# Binder edits against a Bacillales pyrroline-5-carboxylate reductase

The target is pyrroline-5-carboxylate reductase from Bacillales.

Target sequence: MSINKKHVLFIGAGRMAQALIKGLDKNEFAILVGNNGNEQRLRDIKETFNVEITTHWSQEIHKMDIIILALPPESHEDILAKLSETISGQIVITVAAGIDPTYLESRLPKGTPVAWVMPNTAAKLGKSMTLYALGQHVNQELQEWIEGLICGIGEFEKVTEQQIHELTAVTSSAPAFIYRVAEALEKITLRSGVSKAQARKLVANMIAGSAEMLKTNVAPAELAGEVATPGGSTAAGLEVLDTNHLDDLLINAIEACRQKAMVQE

Starting minibinder: MSGLTPEERRRLIAELQDEIFDLMKGAYHARHKARRGEREGEDPEAIERLYEKAERLEEAAEAVAAILEEVKAQ

Computed backbone of the complex, before any changes:
């Protein structure tokens, strides 16, 4: 064991676990990965990421500082029941949708520090916008550990438990809405006779450049106004979006995501 | 296209993307460590070296990103 490293157990080895592992500083974290018995997946993880693996994660709990649950929401009741039998002060973090700090605290020994961390799919490129919400027993030092776990995969923001429920659909689900818009624009571009590769280049780079403009902290309406001169073609296109209630569509889509993300009331 | 097969080009793109990830990961961790050092009152020169490390890694990532865009455009 390294004297200065925090010992992190990942329970789950799926795509989100792999993104987090890739983002970790191995000088600060000693990484152990377990799952629910898929030995080949664990060996692939060991080879890919050069980390330690275990087929018996429950036997390793006493050695760990940090437990990360990277399993589907529906697996949490059983996993937390097992953890509650062995955990004694480790911080428990979930990346599962809808599993908030209140739920985690209700299933674990009193005083257990917990957090809910929600990266998005861009984490695999180091471009996540990660939200996190803390339980009642996370002090400044433990918050620092959480930020160390996620800073390697992109930007992060601390929010309240109520806010993370409201905002997760925006950061974690709305990327899919963007991909659907891109798909529609690519189909339109293909009708002009360009290749599939050209269509991808045109649309993806337009979206990437637009995202960079938003990061200059100019309001989105102002950016749109800079493109849409009165009476021009862009203004005509925006009128179609407004007349067809784009805002309401997005509000309804986000609300549908929020309702689906809840595991327990 | 350059002299690469489609498979070689895909592999090069993936390798460049991984390199950008690793450079930015290093920069993110260096900045995080520097901010922790500020809160803990560590040596100001050590903190400054961490910020300088982060800046160098970010500049390297930008250079690799420019190469990636050239490869994707071919």
């Amino acid at each position: 064991m390294s004297i200065n490293k925090k010992h992190v157990l990942f329970i789950g080895a799926g795509r989100m676990a792999q993104a987090l592992i890739k983002g970790l500083d191995k000088n600060e974290f000693a990484i152990l990965v377990g799952n629910n018995g898929n030995e080949q997946r664990l060996r692939d993880i060991k080879e890919t990421f050069n980390v330690e693996i275990t087929t018996h994660w429950s036997q390793e709990i006493h050695k760990m500082d940090i437990i990360i649950l990277a399993l589907p929401p529906e697996s949490h009741e059983d996993i937390l029941a097992k953890l509650s039998e062995t955990i004694s002060g480790q911080i428990v973090i979930t990346v599962a949708a809808g599993i908030d700090p209140t739920y985690l605290e209700s299933r674990l020994p009193k005083g257990t520090p917990v957090a809910w961390v929600m990266p998005n799919t861009a984490a695999k490129l180091g471009k996540s916008m990660t939200l996190y919400a803390l339980g009642q027993h996370v002090n400044q030092e433990l918050q620092e550990w959480i930020e160390g776990l996620i800073c390697g995969i992109g930007e992060f923001e601390k929010v309240t438990e109520q806010q993370i429920h409201e905002l997760t659909a925006v950061t974690s689900s709305a990327p899919a809405f963007i991909y659907r818009v891109a798909e529609a624009l690519e189909k339109i571009t293909l009708r002009s006779g360009v290749s599939k590769a050209q269509a991808r280049k045109l649309v993806a780079n337009m979206i990437a450049g637009s995202a960079e403009m938003l990061k200059t902290n100019v309001a989105p309406a102002e950016l749109a106004g800079e493109v849409a001169t009165p009476g021009g073609s862009t203004a005509a296109g925006l009128e179609v979006l407004d007349t067809n209630h784009l805002d309401d569509l997005l509000i309804n889509a986000i609300e549908a995501c929020r309702q689906k993300a809840m595991v327990q009331e | 296209m350059s002299g690469l097969t489609p498979e070689e080009r895909r592999r090069l793109i993936a390798e460049l993307q991984d390199e950008i990830f690793d450079l930015m990961k290093g920069a993110y961790h260096a900045r995080h460590k520097a901010r922790r050092g500020e809160r803990e009152g560590e040596d100001p020169e050590a903190i400054e070296r961490l910020y300088e490390k982060a800046e160098r890694l970010e500049e390297a990532a930008e250079a690799v990103a420019a190469i990636l865009e050239e490869v994707k455009a071919q």

All structures and binding changes described here are computed predictions, not experimental observations.

## Design 1: Met24Asn + Tyr28Gly

With Met24Asn + Tyr28Gly in the binder's first helix, predicted affinity rises over the starting sequence. Met24 has no lasting contact, whereas Asn24 hydrogen-bonds to the backbone of target Leu125 and lies against Gly126 and Lys127. Tyr28 rests on target Cys151, Gly152 and Gly154, while Gly28 only grazes Cys151. Binder His32 also gains contact with target Gly148.

Removing the ring may let the helix settle closer, although this design cannot separate the edits. Both are carried forward into the parent sequence, the best design so far.

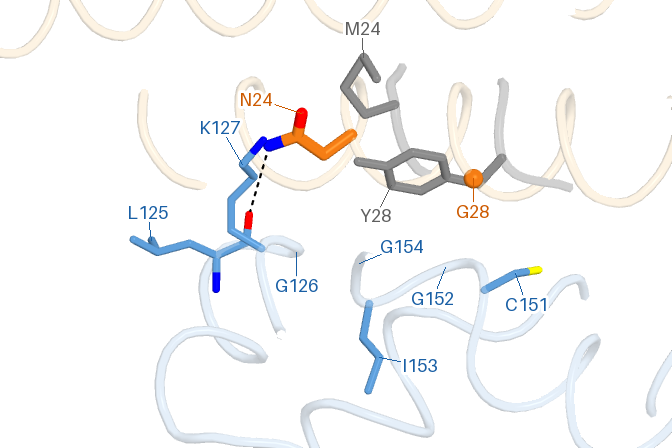
Met24Asn + Tyr28Gly near target Leu125 to Lys127 and Cys151 to Gly154, with old side chains gray, new ones orange and target residues blue. Each close-up shows one of several predicted models, with close polar atoms joined by dashes; the description keeps to bonds found in a majority of the models.

## Design 2: Phe21Val + Asn24Gln

Phe21Val + Asn24Gln leaves predicted affinity about the same. Phe21 spans target Lys22, Gly23, Lys124, Leu125 and Gly126, of which valine keeps Lys22 and Leu125. Gln24 touches target Lys127 but lacks the backbone hydrogen bond. The contacts do not explain why these losses are tolerated, and neither edit is kept.

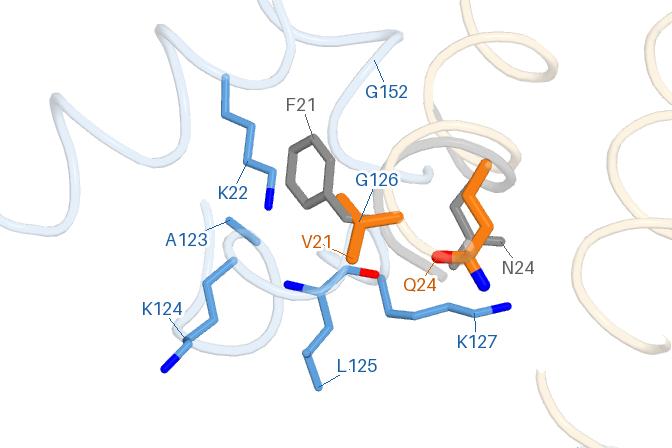
Phe21Val + Asn24Gln beside target Lys22 and Ala123 to Lys127.

## Design 3: Arg39Leu

Arg39Leu is expected to have little effect on affinity. Arginine forms a salt bridge with target Glu144, while leucine only brushes Gln140 and Glu144. The bridge seems dispensable, perhaps because water competes well for both charges. The parent sequence stays as it is.

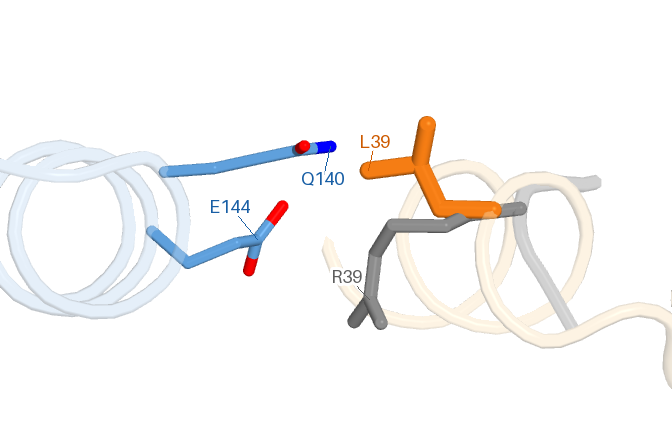
Arg39Leu with target Gln140 and Glu144.

## Design 4: Phe21Arg + Lys25Gly

Predicted affinity falls with Phe21Arg + Lys25Gly. Arg21 still meets target Lys22, Lys124 and Leu125 but loses Gly23 and Gly126. Lys25 hydrogen-bonds to the backbone of target Lys22 and Leu24, whereas Gly25 makes only faint contact with Cys151 and Gly152. The lost ring, the lost bonds or glycine's weak helix preference could each contribute. Both edits are dropped.

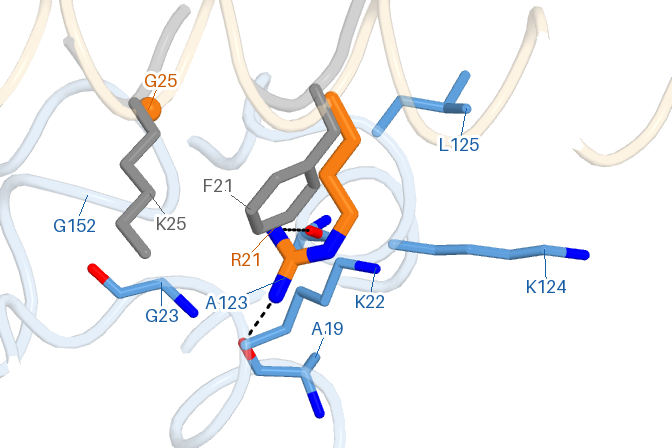
Phe21Arg + Lys25Gly among target Lys22, Gly23, Lys124, Leu125 and Gly152.

## Design 5: Asp18Ser

After Asp18Ser, predicted affinity holds steady. The aspartate's salt bridge with target Lys22 gives way to a glancing contact from serine, suggesting that this charge pair adds little. The parent sequence keeps Asp18.

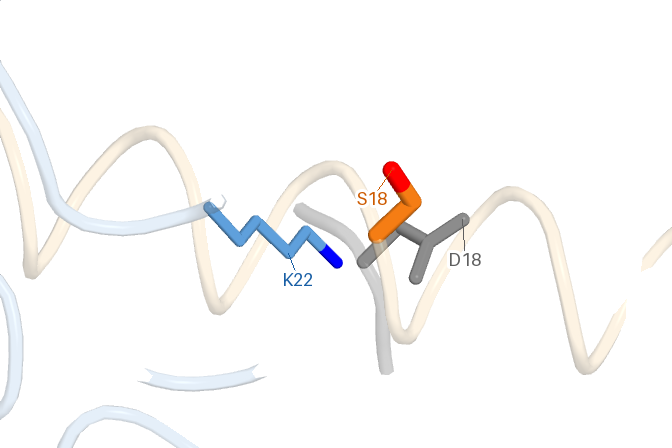
Asp18Ser next to target Lys22.

## Design 6: Ala73Asp

Ala73Asp, near the end of the binder's second helix, makes no clear difference to predicted affinity. Alanine skims target Ala197 and Lys201. Aspartate skims only Lys201 and forms no salt bridge, despite the complementary charge. The edit is not adopted.

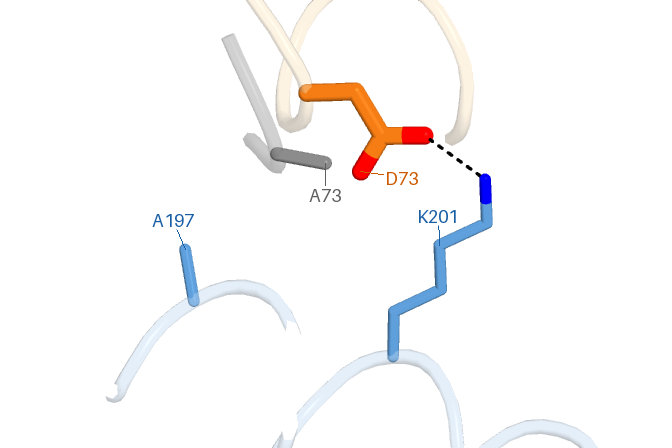
Ala73Asp near target Ala197 and Lys201.

## Design 7: Arg35Phe + Arg36Lys

Arg35Phe + Arg36Lys roughly matches the parent sequence in predicted affinity. Binder position 35 hardly reaches target Phe156 with either side chain, so no substantial aromatic contact develops. Arg36's salt bridge with target Glu28 is replaced by Lys36 lying against target Glu144. Neither edit goes forward.

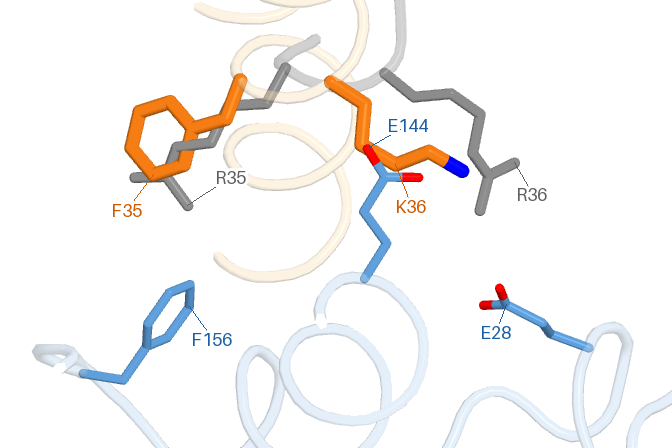
Arg35Phe + Arg36Lys with target Glu28, Glu144 and Phe156.

## Design 8: Gly28Glu + Arg31Tyr

Gly28Glu + Arg31Tyr is expected to reduce affinity greatly. In the parent sequence, Gly28 lightly touches target Cys151 and Arg31 forms a salt bridge with target Glu155. The edited binder cannot be placed reliably, so its contacts are unknown. A glutamate at binder position 28 may crowd the surface and bring negative charge near target Glu155, but either edit could be responsible. Both are discarded.

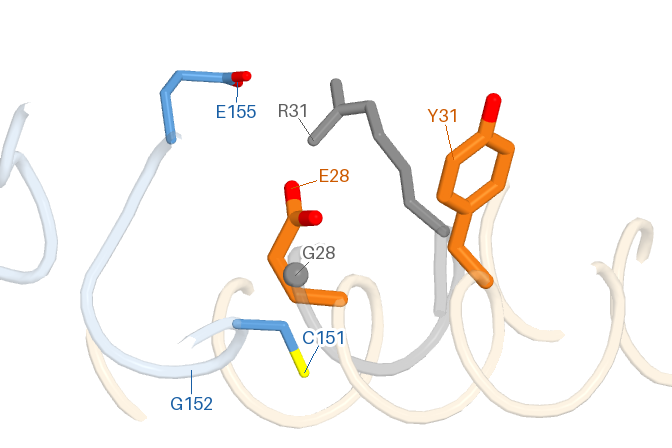
Gly28Glu + Arg31Tyr shown with target Cys151, Gly152 and Glu155.

## Design 9: Phe21Tyr + Gly28Tyr

With Phe21Tyr + Gly28Tyr, predicted affinity falls. Both tyrosines make hydrogen bonds to the target backbone, Tyr21 at Lys22 and Gly23, and Tyr28 at Gly126. Tyr28 again covers target Cys151, Gly152 and Gly154. Elsewhere, binder Lys33 gains a salt bridge with target Asp25, while binder Asp18 loses its bridge to Lys22.

The added bulk may shift the helix, and the new bonds may not repay the cost of stripping water from the hydroxyls. The parent sequence is retained.

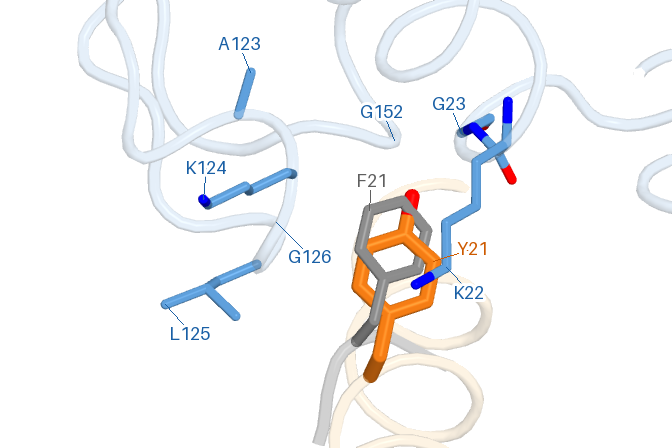
Phe21Tyr among target Lys22, Gly23, Leu125 and Gly126.

## Design 10: Arg31Met

Predicted affinity is essentially unchanged by Arg31Met. The salt bridge with target Glu155 disappears, and methionine finds no stable partner. Losing that bridge is therefore unlikely to explain design 8 alone, which points to the glutamate or tyrosine introduced there. Arg31 stays.

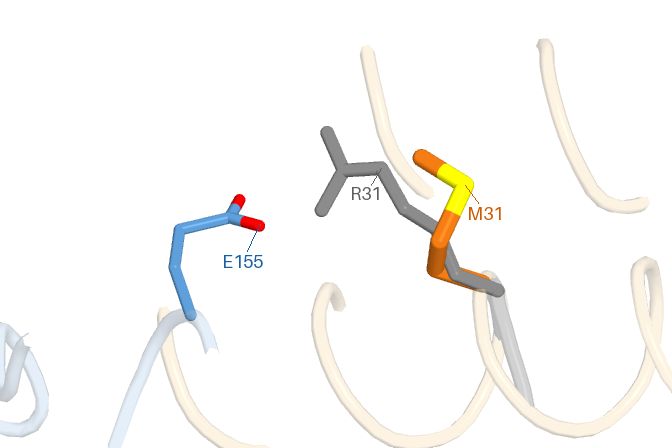
Arg31Met opposite target Glu155.

## Design 11: Asp18Glu + Glu69Gln

Asp18Glu + Glu69Gln is expected to enhance affinity. Glu18 preserves the salt bridge with target Lys22 using a longer side chain. On the second helix, Glu69 scarcely meets target Asn205, whereas Gln69 hydrogen-bonds to it and rests against Lys201. An amide can both donate and accept hydrogen bonds, which may suit this site, although neither edit is tested alone. Both enter the parent sequence.

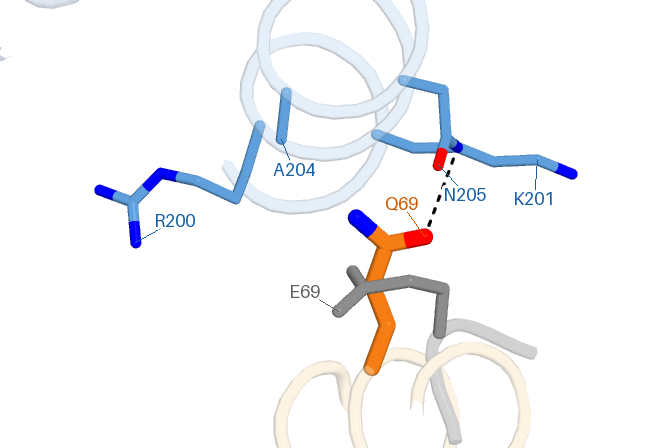
Glu69Gln beside target Arg200, Lys201, Ala204 and Asn205.

## Design 12: Gly28Phe

Predicted affinity falls sharply with Gly28Phe. The ring covers target Cys151, Gly152 and Gly154, more than glycine reaches, but binder Asn24 loses its hydrogen bond to target Leu125 and its contacts with Gly126 and Lys127. Bulk here probably props the helix away from that loop, a reading consistent with designs 1, 8 and 9. Gly28 remains.

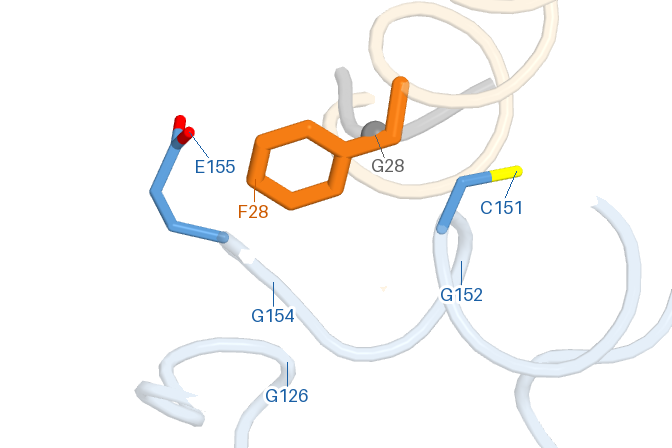
Gly28Phe with target Gly126, Cys151, Gly152 and Gly154.

## Design 13: Lys25Ser

With Lys25Ser, predicted affinity rises. Lysine reaches the backbone of target Lys22 and Leu24, while serine sits against target Gly152 and hydrogen-bonds to its backbone. A short, neutral side chain may fit this close approach with less cost in flexibility and desolvation, while offering a hydroxyl that the glycine of design 4 lacks. Ser25 joins the parent sequence.

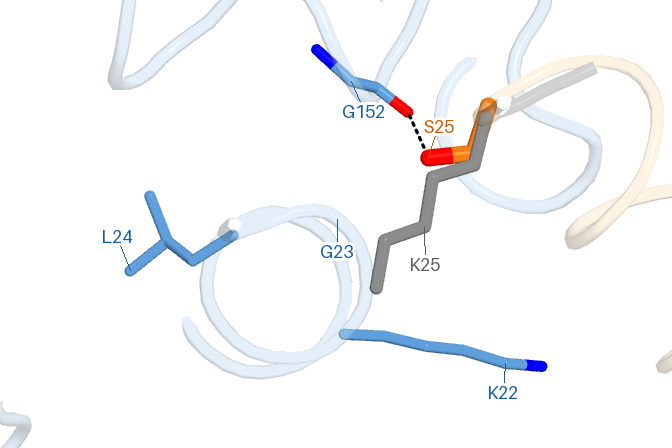
Lys25Ser among target Lys22, Gly23, Leu24 and Gly152.

## Design 14: Phe21Leu

Phe21Leu is expected to reduce affinity by a wide margin. Phe21 now contacts target Lys22, Gly23, Leu125, Gly126 and Ile153, whereas leucine meets only Lys22, Lys124 and Leu125. Binder Glu58 also loses a salt bridge with target Lys127.

A flat ring may fit over the glycines better than a branched side chain does. Valine is tolerated in design 2, however, alongside Gln24 and in an earlier parent sequence, so the need for the ring may depend on its neighbours. Phe21 is kept.

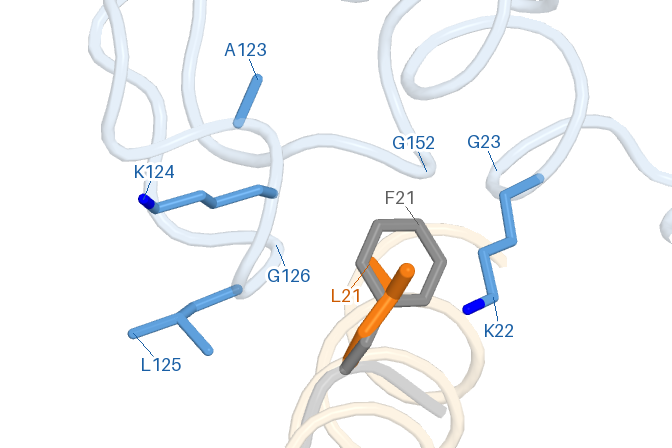
Phe21Leu against target Lys22, Gly23 and Ala123 to Gly126.

## Design 15: Gln17Trp + Ala73Met

Gln17Trp + Ala73Met leaves predicted affinity about level. Trp17 reaches target Leu125, where glutamine has no persistent contact, and Met73 lies on target Ala197 and Lys201, where alanine only grazes Ala197. These added contacts may be too peripheral to matter. The parent sequence is unchanged.

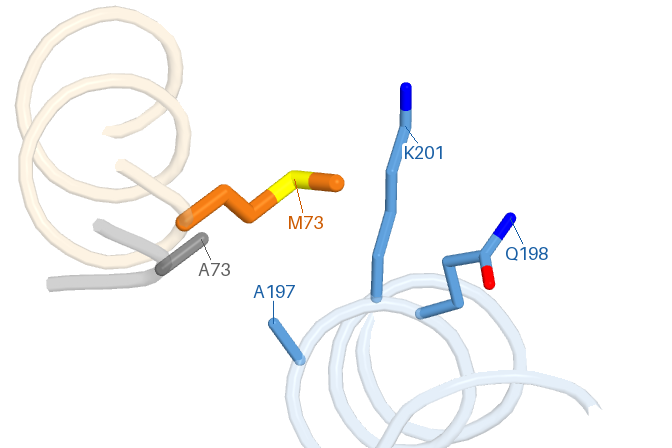
Ala73Met near target Ala197, Gln198 and Lys201.

## Design 16: Asn24Ala

Predicted affinity falls after Asn24Ala. Alanine still touches target Gly126 and Lys127 but cannot make the side-chain hydrogen bond to the Leu125 backbone, and binder Phe21 loses contact with target Ile153. The amide may help position the helix, although design 2 loses the same bond without a clear penalty, so the bond may not be the whole explanation. Asn24 stays.

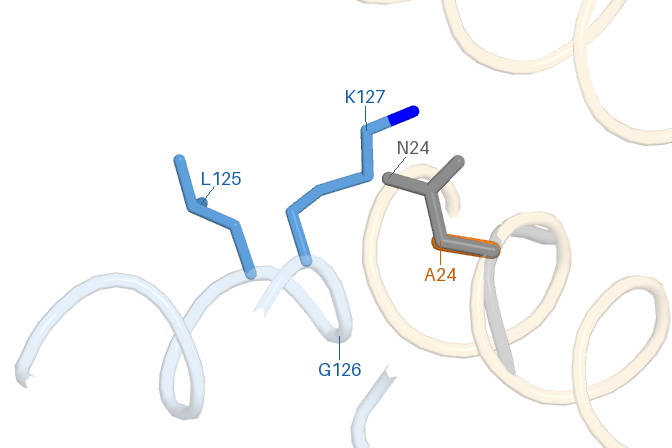
Asn24Ala beside target Leu125, Gly126 and Lys127.

## Design 17: Phe21Gly + His32Lys

With Phe21Gly + His32Lys, predicted affinity falls steeply. In the parent sequence, Phe21 lies across the target segments around Gly23, Gly126 and Ile153, and His32 rests on target Glu147 and Cys151. The variant has no reliable modelled position. Loss of the ring is a plausible cause given design 14, but His32Lys is never tested alone. Neither edit is kept.

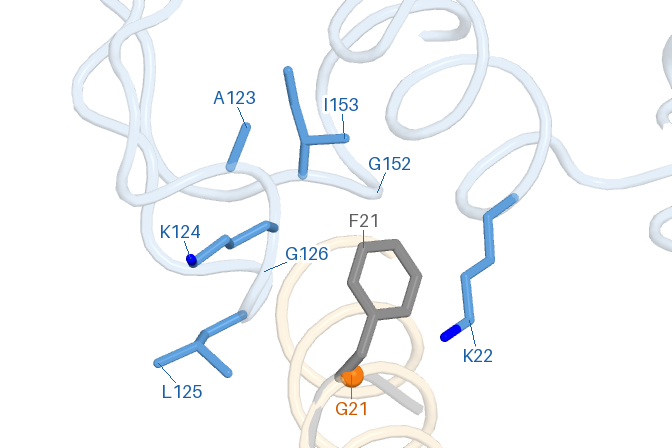
Phe21Gly laid onto the parent sequence's pose, near target Lys22, Leu125, Gly126 and Ile153.

## Asp18Glu + Met24Asn + Lys25Ser + Tyr28Gly + Glu69Gln

Design 13, which carries these edits, is the best overall. Its predicted affinity is far above that of the starting sequence, and its interface is modelled with confidence.

Final sequence: MSGLTPEERRRLIAELQEEIFDLNSGAGHARHKARRGEREGEDPEAIERLYEKAERLEEAAEAVAAILQEVKAQ

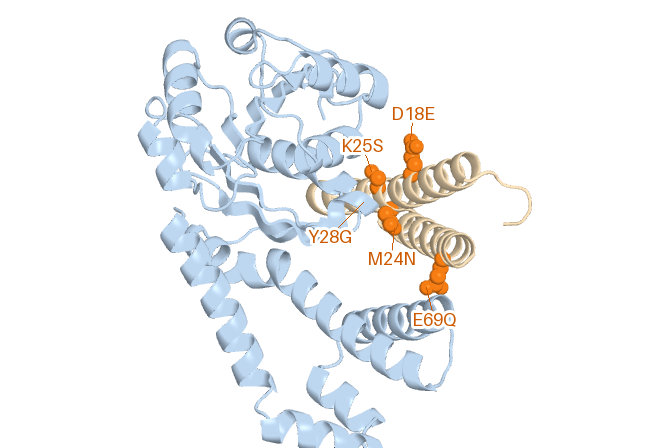
The whole final complex, with the target pale blue, the binder pale orange and side chains that differ from the start as orange spheres.

## What the predictions favor

The predictions favor a first helix lying close to the target's Gly23, Leu125 to Lys127, and Cys151 to Ile153. Binder positions 21, 24, 25 and 28 appear to carry this interface. The preferred combination is phenylalanine at 21 for broad packing, asparagine at 24 and serine at 25 for hydrogen bonds to the target backbone, and glycine at 28 to leave room. Binder His29 and His32 extend the patch, though their individual contributions are untested.

Glu18 and Gln69 are favored as a pair. In the final model they simply rest against target Lys22 and Lys201, respectively, so their salt bridge and hydrogen bond in design 11 are uncertain. The salt bridges from binder positions 18, 31, 36 and 39 can each be lost with little predicted cost, and larger hydrophobic residues at 17 and 73 bring no clear gain.

The clearest things to avoid are bulk at 28, alanine at 24 and replacing Phe21 in the final sequence. Extra contacts are not enough to raise predicted affinity on this surface, especially when they displace those of neighbouring residues.